The target is an alpha/beta hydrolase from Mycobacteriales, possibly a single domain of it: MYLAEFVAPGPLTDDIADELSWKTAEFTSRIVLIVHGRRVGAQCLSLCWKELKIRRGTAVAVTTDRGFHPPDLEDRRALKEFTELFQTLTARR

The starting binder is an antibody Fv: VH: EVQLVESGGGLVQPGGSLKLSCAASGFNFSDYEMHWVRQASGKGLEWVGRITADEDFEATAYAASMRGRLTISRDDSKNTAFLQMNSLKSDDTAMYYCVIDINLRFAQWGQGTLVTVSS VL: DIVMTQSPLSLSVTPGEPASISCRSSQSHPYSHSRSLLEWYLQKPGQSPQPLIYLGSKRASGVPDRFSGSGSGTDFTLKIIRVEAEDAGTYYCMQGSRSSATFGQGTRLEIK

Co-folded model of the target and the binder:
């Protein structure tokens, strides 16, 4: 299991949440967000992002693990790429 | 070994009800979204609906043609998903598959359970 | 509602020869900026469907490299460069959103 922690640069939107959900399809890793003590699968963001109440300054953690495969370099790449996309999209106006 | 086993199919009369089960093993069932897909004999695949994973916010979605007659649920303590079908019609006759969704892809399919709606 | 249209609906191919299957959606996916959100599945006779292609062009685990997917927007293609006997079956394209999913009507591939 790999972990990244950061402070959200800004809120989610329907478009950002959908983009992040579909980003998960590039990987087989299980990608999980931890926000306000809740764990949510990243593919679910398009459905549930409003419930997460993410704003600028919200603490966010992201984990990746093997899903159906042993831990490997895909899990680290998935964590890096998903986290970077999240921060990039939520930093926009 | 990852396995999905559907059950609960059979012969039912029009207007009747049936509850299908999908028993999962070999993976952490509660982590994954589950779908139902059906196929009438000699016909193509038709998506029926889905339920999100337990640790996600629970949400269901259904095909428009089926809305109001179906309920998808899950019991993670039993590693099982369910499809409750009501007001069955003859054109609901089909093989019903449960499907595991991994990162918005239909990665693993069960072998199906046959539902026959006939008077 | 999105309609997925496959062409041809049936084809018969000699072993070792190529096959090509087209899939057209009635409208572009609203969130498909740089991604092709199209999947391909194979259903062999008497079996459940199995994944072949995701994100328009990426092969699912265990799928031989003779299978390739391409296309974007509304027009997509699955190609098999050298068909083998085990490739017989019905091929489906699929495009989905978080609220629905739609399959094409299927293309039956027979091996001569």
């Amino acid at each position: 299991m790999y972990l990244a922690e950061f402070v959200a640069p800004g809120p989610l939107t329907d478009d950002i949440a959908d983009e992040l959900s579909w980003k998960t399809a590039e990987f087989t890793s299980r990608i999980v967000l931890i926000v306000h003590g809740r764990r949510v699968g990243a593919q679910c963001l398009s459905l549930c992002w409003k419930e997460l109440k993410i704003r600028r300054g919200t603490a966010v953690a992201v984990t990746t693990d093997r899903g159906f495969h042993p831990p490997d370099l895909e899990d680290r790449r998935a964590l890096k790429e998903f986290t970077e996309l999240f921060q990039t999209l939520t930093a926009r106006r | 070994e990852v396995q999905l086993v559907e059950s609960g199919g059979g012969l039912v009369q029009p207007g009747g009800s049936l509850k299908l089960s999908c028993a999962a093993s070999g993976f952490n069932f509660s982590d994954y979204e589950m779908h139902w897909v059906r196929q009438a004999s000699g016909k193509g695949l038709e998506w029926v609906g889905r339920i999100t994973a337990d640790e996600d916010f629970e949400a269901t979605a259904y095909a428009a043609s089926m809305r109001g007659r179906l309920t998808i649920s899950r019991d993670d303590s039993k590693n099982t998903a369910f499809l409750q079908m009501n007001s069955l019609k003859s054109d609901d006759t089909a093989m019903y598959y449960c499907v595991i969704d991994i990162n918005l892809r239909f990665a693993q399919w069960g072998q199906g359970t046959l539902v026959t709606v006939s008077s | 509602d999105i309609v997925m249209t496959q062409s041809p609906l049936s084809l018969s191919v000699t072993p070792g020869e190529p096959a090509s299957i087209s899939c057209r959606s009635s409208q572009s996916h609203p969130y498909s900026h740089s991604r092709s959100l199209l999947e391909w599945y194979l259903q062999k006779p008497g079996q459940s469907p199995q994944p072949l292609i995701y994100l328009g062009s990426k092969r699912a685990s265990g799928v031989p490299d003779r299978f390739s997917g391409s296309g974007s927007g509304t027009d997509f293609t699955l190609k098999i460069i050298r068909v083998e006997a085990e490739d017989a079956g019905t091929y489906y394209c699929m495009q989905g959103s978080r609220s629905s999913a739609t399959f094409g009507q299927g293309t039956r591939l027979e091996i001569k």

Residues are numbered sequentially along each chain, not by an antibody scheme. In the starting complex, heavy-chain CDR3 lies against target residues 21–29, Gln43 and Phe68, while heavy-chain CDR2 reaches the strand and helix spanning target Arg38 to Glu51. Light-chain CDR1 faces the largely acidic helical stretch from target Asp15 to Glu26. All structures and binding effects are computed; no binder was made or tested.

## Variant 1

After heavy-chain Leu104Thr + Arg105Gln, predicted affinity is far lower than at the start. Within CDR3, threonine keeps target Trp22 and Gln43 but loses Ser21, and glutamine gives up arginine's hydrogen bond to the target Phe27 backbone. Either shorter side chain could be responsible.

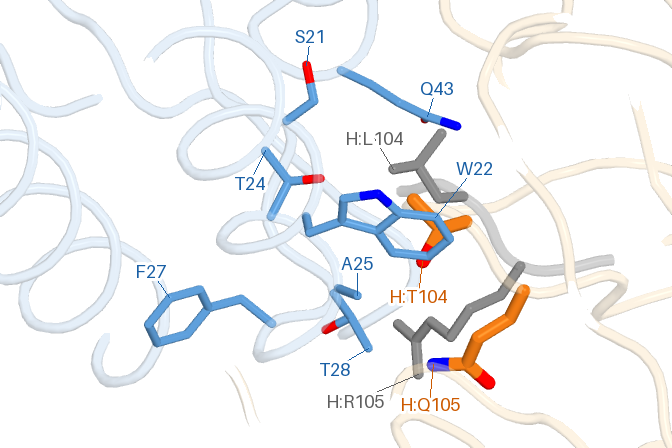
Heavy-chain Leu104Thr + Arg105Gln near target Ser21, Trp22, Phe27 and Gln43, with old side chains gray, new ones orange and target residues blue. These views use one predicted model apiece and draw its polar contacts as dashes; the text follows the consensus of the predictions, so the two can differ.

## Variant 2

With heavy-chain Phe57Tyr + Leu104Asp, modelled binding weakens sharply. The CDR2 tyrosine hydrogen-bonds to target Arg38 and trades Glu51 for Val40. Aspartate hydrogen-bonds to target Gln43 but loses Ser21, and burying its charge against Trp22 may cost more than the new bonds return. The starting design remains the current lead.

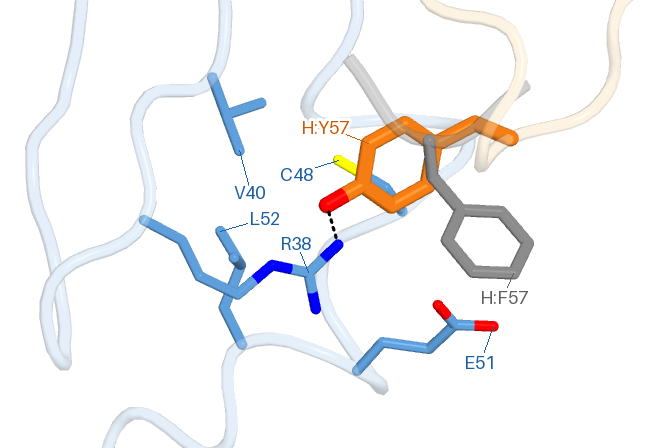
Heavy-chain Phe57Tyr near target Arg38, Val40, Cys48 and Glu51.

## Variant 3

The heavy-chain Glu55Met + Ile102Val form is predicted to perform better than the current lead, and replaces it. Methionine forfeits a CDR2 salt bridge to target Arg39 without finding a stable partner, while valine keeps the CDR3 contact with target Phe68. Light-chain Arg35 gains contact with target Trp22, but these changes do not clearly explain the improvement.

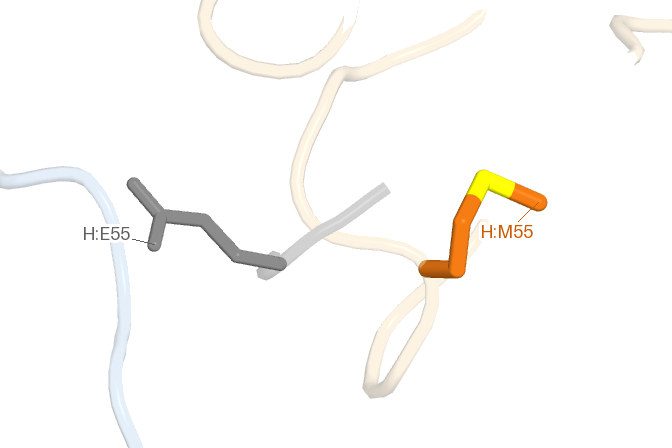
Heavy-chain Glu55Met, with the old binder overlaid on the new pose and no target residue close enough to draw.

## Variant 4

For heavy-chain Arg50Gly + Leu104Phe, computed binding deteriorates relative to the current lead. Glycine removes a CDR2 side chain that only grazes target Leu47. Phenylalanine retains leucine's partners and adds target Ala25, but the binder shifts, and light-chain Arg35 loses target Glu19 and Trp22. The ring may be too bulky here.

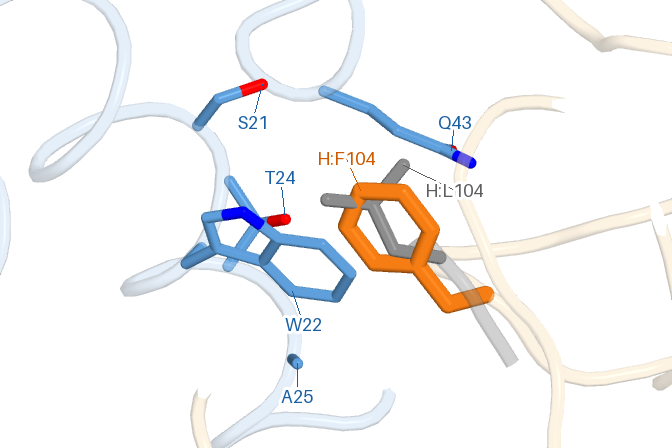
Heavy-chain Leu104Phe near target Ser21, Trp22, Ala25 and Gln43.

## Variant 5

After heavy-chain Arg105Met + light-chain His33Tyr, expected affinity is far lower. In the current lead, the arginine hydrogen-bonds to the backbone of target Ala25 and Phe27, and the CDR1 histidine rests against target Asp15 and Glu19. Methionine's side chain cannot donate such bonds, but the variant cannot be placed reliably on the target, so the cause is uncertain.

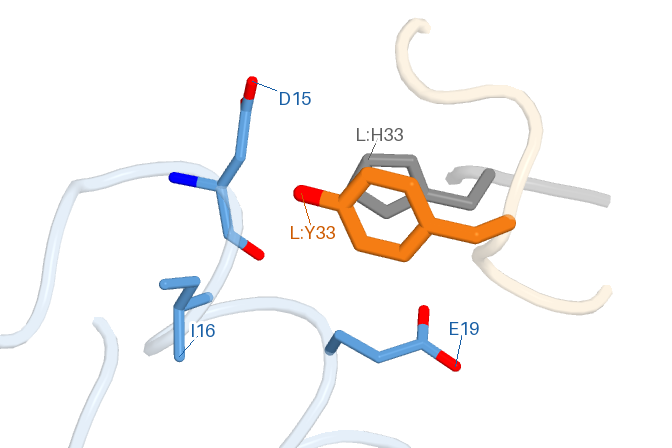
Light-chain His33Tyr, overlaid on the earlier design's pose, near target Asp15, Ile16 and Glu19.

## Variant 6

With heavy-chain Leu104His + light-chain Tyr31Leu, predicted binding improves, and both mutations carry forward. Histidine preserves packing against target Trp22 and Gln43 while hydrogen-bonding to the side chain and backbone of Ser21. The CDR1 leucine contacts target Asp18, as tyrosine does. A compact polar ring plausibly suits heavy-chain position 104, although its contribution is not isolated.

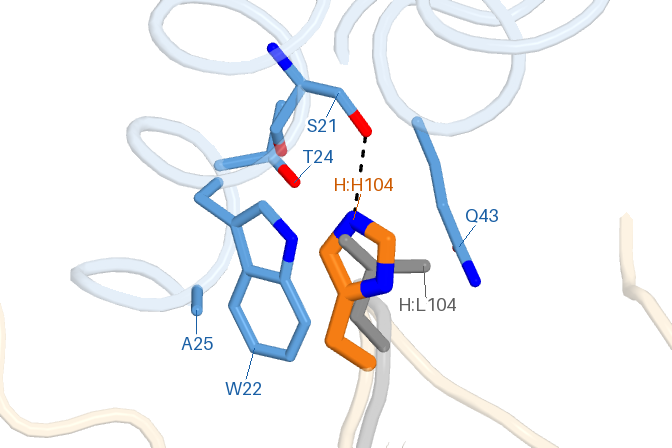
Heavy-chain Leu104His near target Ser21, Trp22 and Gln43.

## Variant 7

The heavy-chain Tyr32Thr + Phe57Glu form is predicted to perform far worse than the current lead. In CDR1, threonine loses tyrosine's packing against target Phe68 and only brushes Arg30. Glutamate abandons phenylalanine's packing against target Arg38, Cys48 and Glu51 and brings a negative charge near Glu51. Lost aromatic contact and repulsion could each contribute.

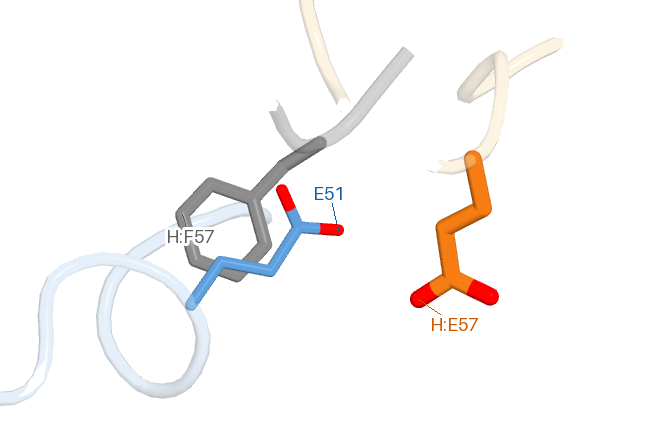
Heavy-chain Phe57Glu near target Glu51, with the old binder overlaid on the new pose.

## Variant 8

For heavy-chain Glu33Asp + Asn103Phe, modelled binding deteriorates greatly. The CDR1 aspartate turns a marginal contact with target Gln43 into a hydrogen bond, while heavy-chain Asp101 loses its own bond to that residue. Phenylalanine lies against target Thr28, Ser29 and Arg30, but sacrifices asparagine's hydrogen bonds to the backbone of Thr24, Phe27 and Ser29. Nonpolar packing seems a poor substitute for that network.

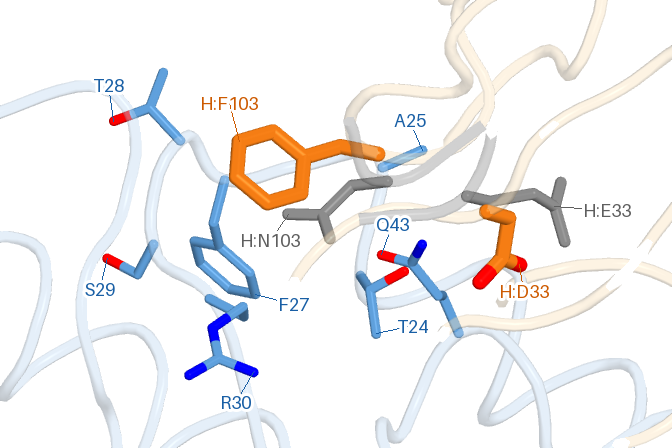
Heavy-chain Glu33Asp + Asn103Phe near target Thr24, Phe27, Ser29, Arg30 and Gln43.

## Variant 9

After heavy-chain Ile100Val + Val102Tyr, computed affinity is lower. The shortened CDR3 residue at 100 no longer reaches target Phe68. Tyrosine keeps its position's contact with target Phe68, adds Thr28 and Gly67, and hydrogen-bonds to the Thr28 backbone. These gains may fail to offset the lost isoleucine packing, or the larger ring may carry its own cost.

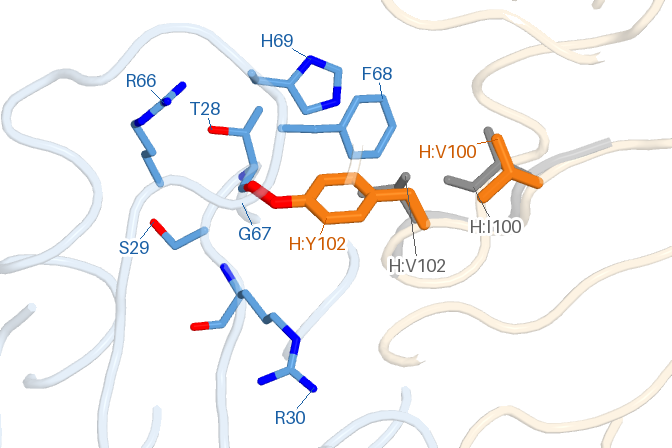
Heavy-chain Ile100Val + Val102Tyr near target Thr28, Gly67 and Phe68.

## Variant 10

With heavy-chain Glu33Trp + Ala107Leu, predicted binding improves, and this variant becomes the current lead. Where glutamate scarcely reaches target Gln43, tryptophan spreads across Gln43, Cys44 and Leu47. The CDR3 leucine just reaches target Thr28, whereas alanine has no lasting contact. Heavy-chain Arg105 loses its bond to target Phe27 but gains packing against Ala25. Covering the helix with a broad ring is the likelier source of the gain, though neither mutation is tried alone.

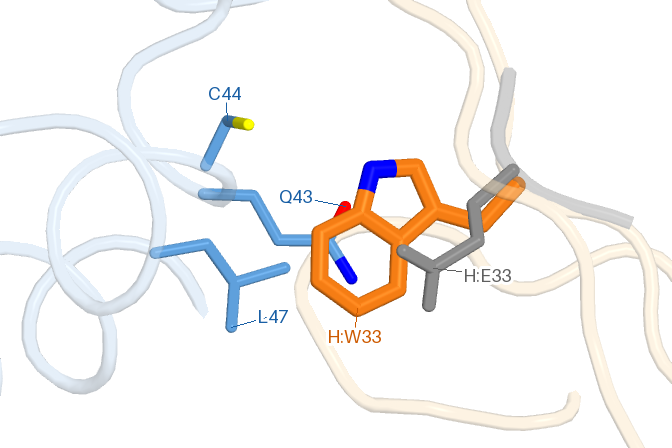
Heavy-chain Glu33Trp near target Gln43, Cys44 and Leu47.

## Variant 11

The heavy-chain Asn103Ser + light-chain Leu55His form is expected to perform worse than the current lead. Serine keeps the hydrogen bond to the target Phe27 backbone but loses those to Thr24, Ser29 and Gln43. The CDR2 histidine contacts target Ala25 and Glu26, as leucine does. Together with variant 8, this suggests that asparagine's reach and polarity both matter.

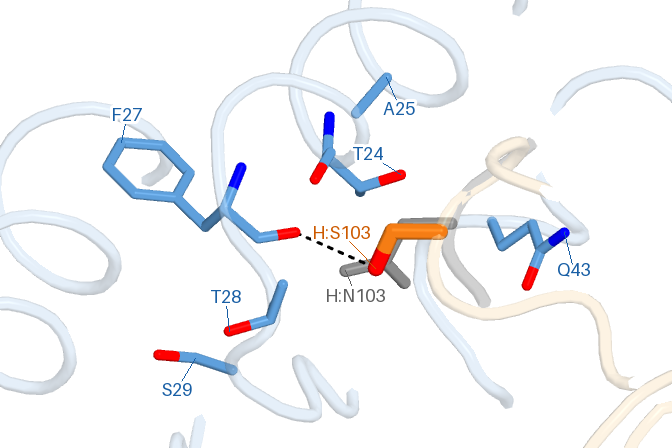
Heavy-chain Asn103Ser near target Thr24, Phe27, Ser29 and Gln43.

## Variant 12

For light-chain Leu31Phe + Arg35Lys, computed binding is essentially unchanged, and the current lead stays. Phenylalanine extends the contact at target Asp18 to Asp14 and Asp15. Lysine keeps the salt bridge to target Glu26 but loses the one to Glu19, along with packing against Trp22 and Lys23. The gains and losses may cancel.

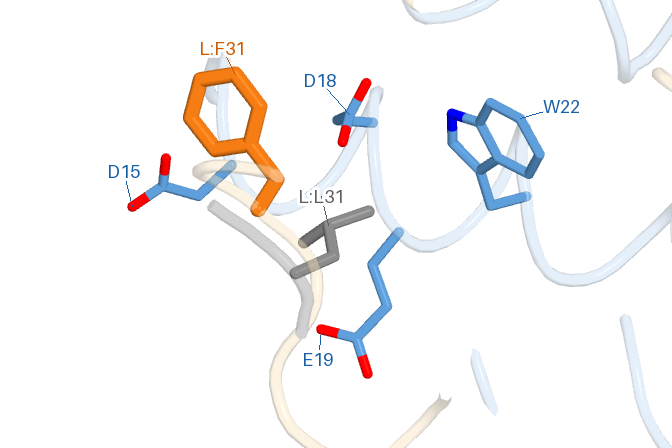
Light-chain Leu31Phe near target Asp15, Asp18, Glu19 and Trp22.

## Variant 13

After heavy-chain Arg50Gly + light-chain Leu31Phe, predicted affinity is about the same, and neither mutation is kept. Phenylalanine here contacts only target Asp18, like leucine, and glycine removes a faint contact with target Leu47. This tolerance of glycine points toward heavy-chain Leu104Phe as the liability in variant 4, though the backgrounds differ.

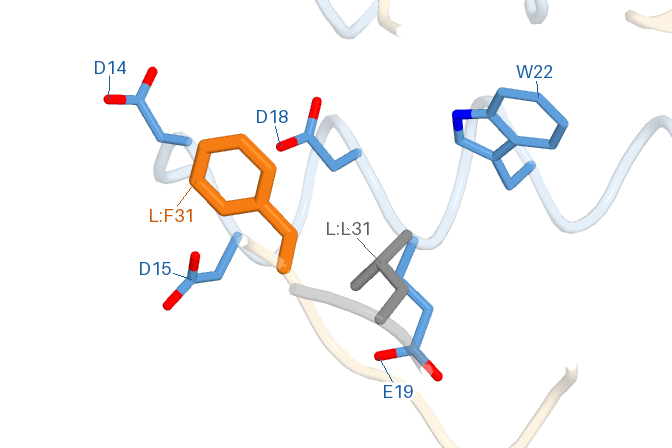
Light-chain Leu31Phe near target Asp14, Asp15, Asp18, Glu19 and Trp22.

## Variant 14

The heavy-chain Phe57Trp + light-chain Leu31Ile form is predicted to perform on a par with the current lead, which is retained. Tryptophan leans on target Arg38 instead of Cys48 and Glu51. Isoleucine keeps target Asp18 and adds Glu19 and Trp22. Both positions appear to accept several hydrophobic shapes.

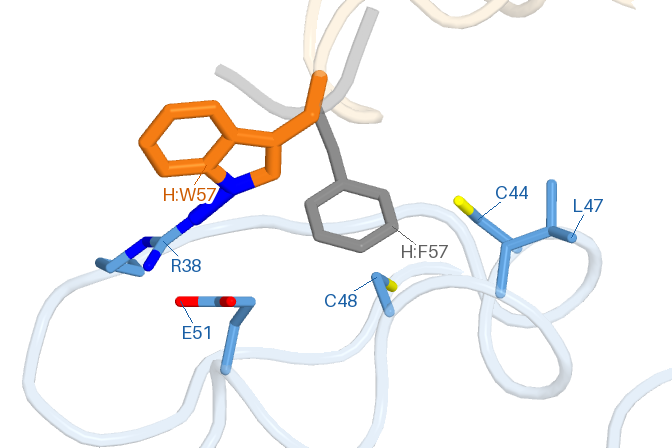
Heavy-chain Phe57Trp near target Arg38, Cys48 and Glu51.

## Variant 15

For heavy-chain Phe57Glu + light-chain Gly96Asn, modelled binding holds roughly steady, leaving the current lead in place. Glutamate again replaces packing against target Cys48 and Glu51 with a like charge near Glu51, while the CDR3 asparagine firms up a slight contact with target Trp22. Heavy-chain Tyr32Thr may therefore be the main cost in variant 7, unless the asparagine or the newer background compensates here.

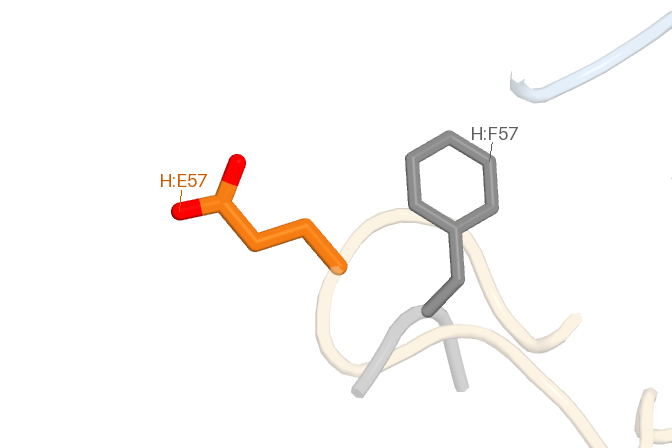
Heavy-chain Phe57Glu, with the old binder overlaid on the new pose and no target residue near enough to show.

## Variant 16

After heavy-chain Phe57Trp + Arg105Lys, expected affinity is about the same, and the current lead stands. Tryptophan preserves packing against target Cys48 and Glu51. Lysine loses arginine's packing against target Ala25 but hydrogen-bonds to its backbone and to that of Phe27. Given the glutamine and methionine variants, a long, positively charged donor seems to suit this position.

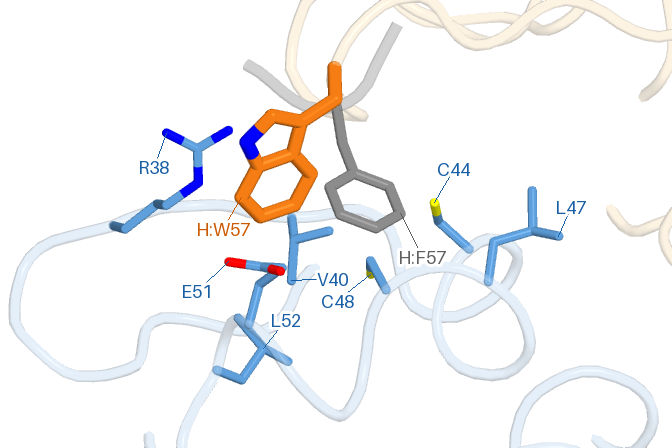
Heavy-chain Phe57Trp near target Arg38, Val40, Cys48 and Glu51.

## Final design and target preferences

The best design is variant 10, predicted to bind far better than the start. It carries heavy-chain Glu33Trp + Glu55Met + Ile102Val + Leu104His + Ala107Leu and light-chain Tyr31Leu, and its interface is modelled with confidence.

Final sequence: VH: EVQLVESGGGLVQPGGSLKLSCAASGFNFSDYWMHWVRQASGKGLEWVGRITADMDFEATAYAASMRGRLTISRDDSKNTAFLQMNSLKSDDTAMYYCVIDVNHRFLQWGQGTLVTVSS VL: DIVMTQSPLSLSVTPGEPASISCRSSQSHPLSHSRSLLEWYLQKPGQSPQPLIYLGSKRASGVPDRFSGSGSGTDFTLKIIRVEAEDAGTYYCMQGSRSSATFGQGTRLEIK

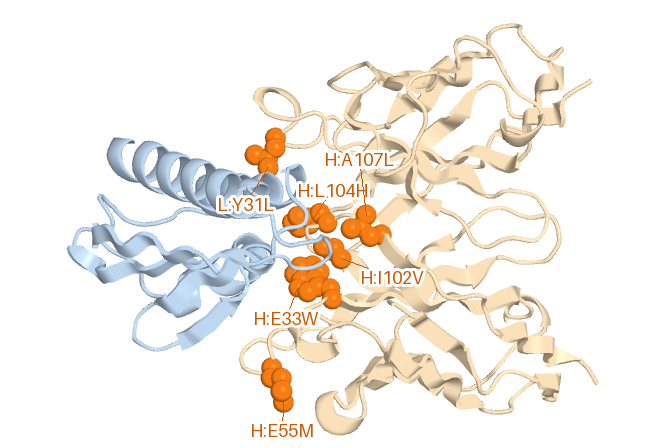
The final complex, with the target pale blue, the binder pale orange and side chains that differ from the start as orange spheres.

Because the mutations come in pairs, preferences at single positions are inferences. The predictions favor a heavy-chain CDR3 that hydrogen-bonds to the target backbone between Ser21 and Ser29, using asparagine at 103, histidine at 104 and arginine or lysine at 105. Around this polar core, they favor heavy-chain Trp33 over target Gln43, Cys44 and Leu47, and heavy-chain Tyr32, Ile100 and a small aliphatic residue at 102 around target Phe68. A positive charge at light-chain 35 complements target Glu26, while heavy-chain 57 is permissive and light-chain 31 accepts several hydrophobic side chains.

In the heavy chain, the predictions argue against replacing Asn103, removing the charge at 105, placing a short polar residue or a bulky nonpolar ring at 104, and trimming Tyr32 or Ile100 away from target Phe68.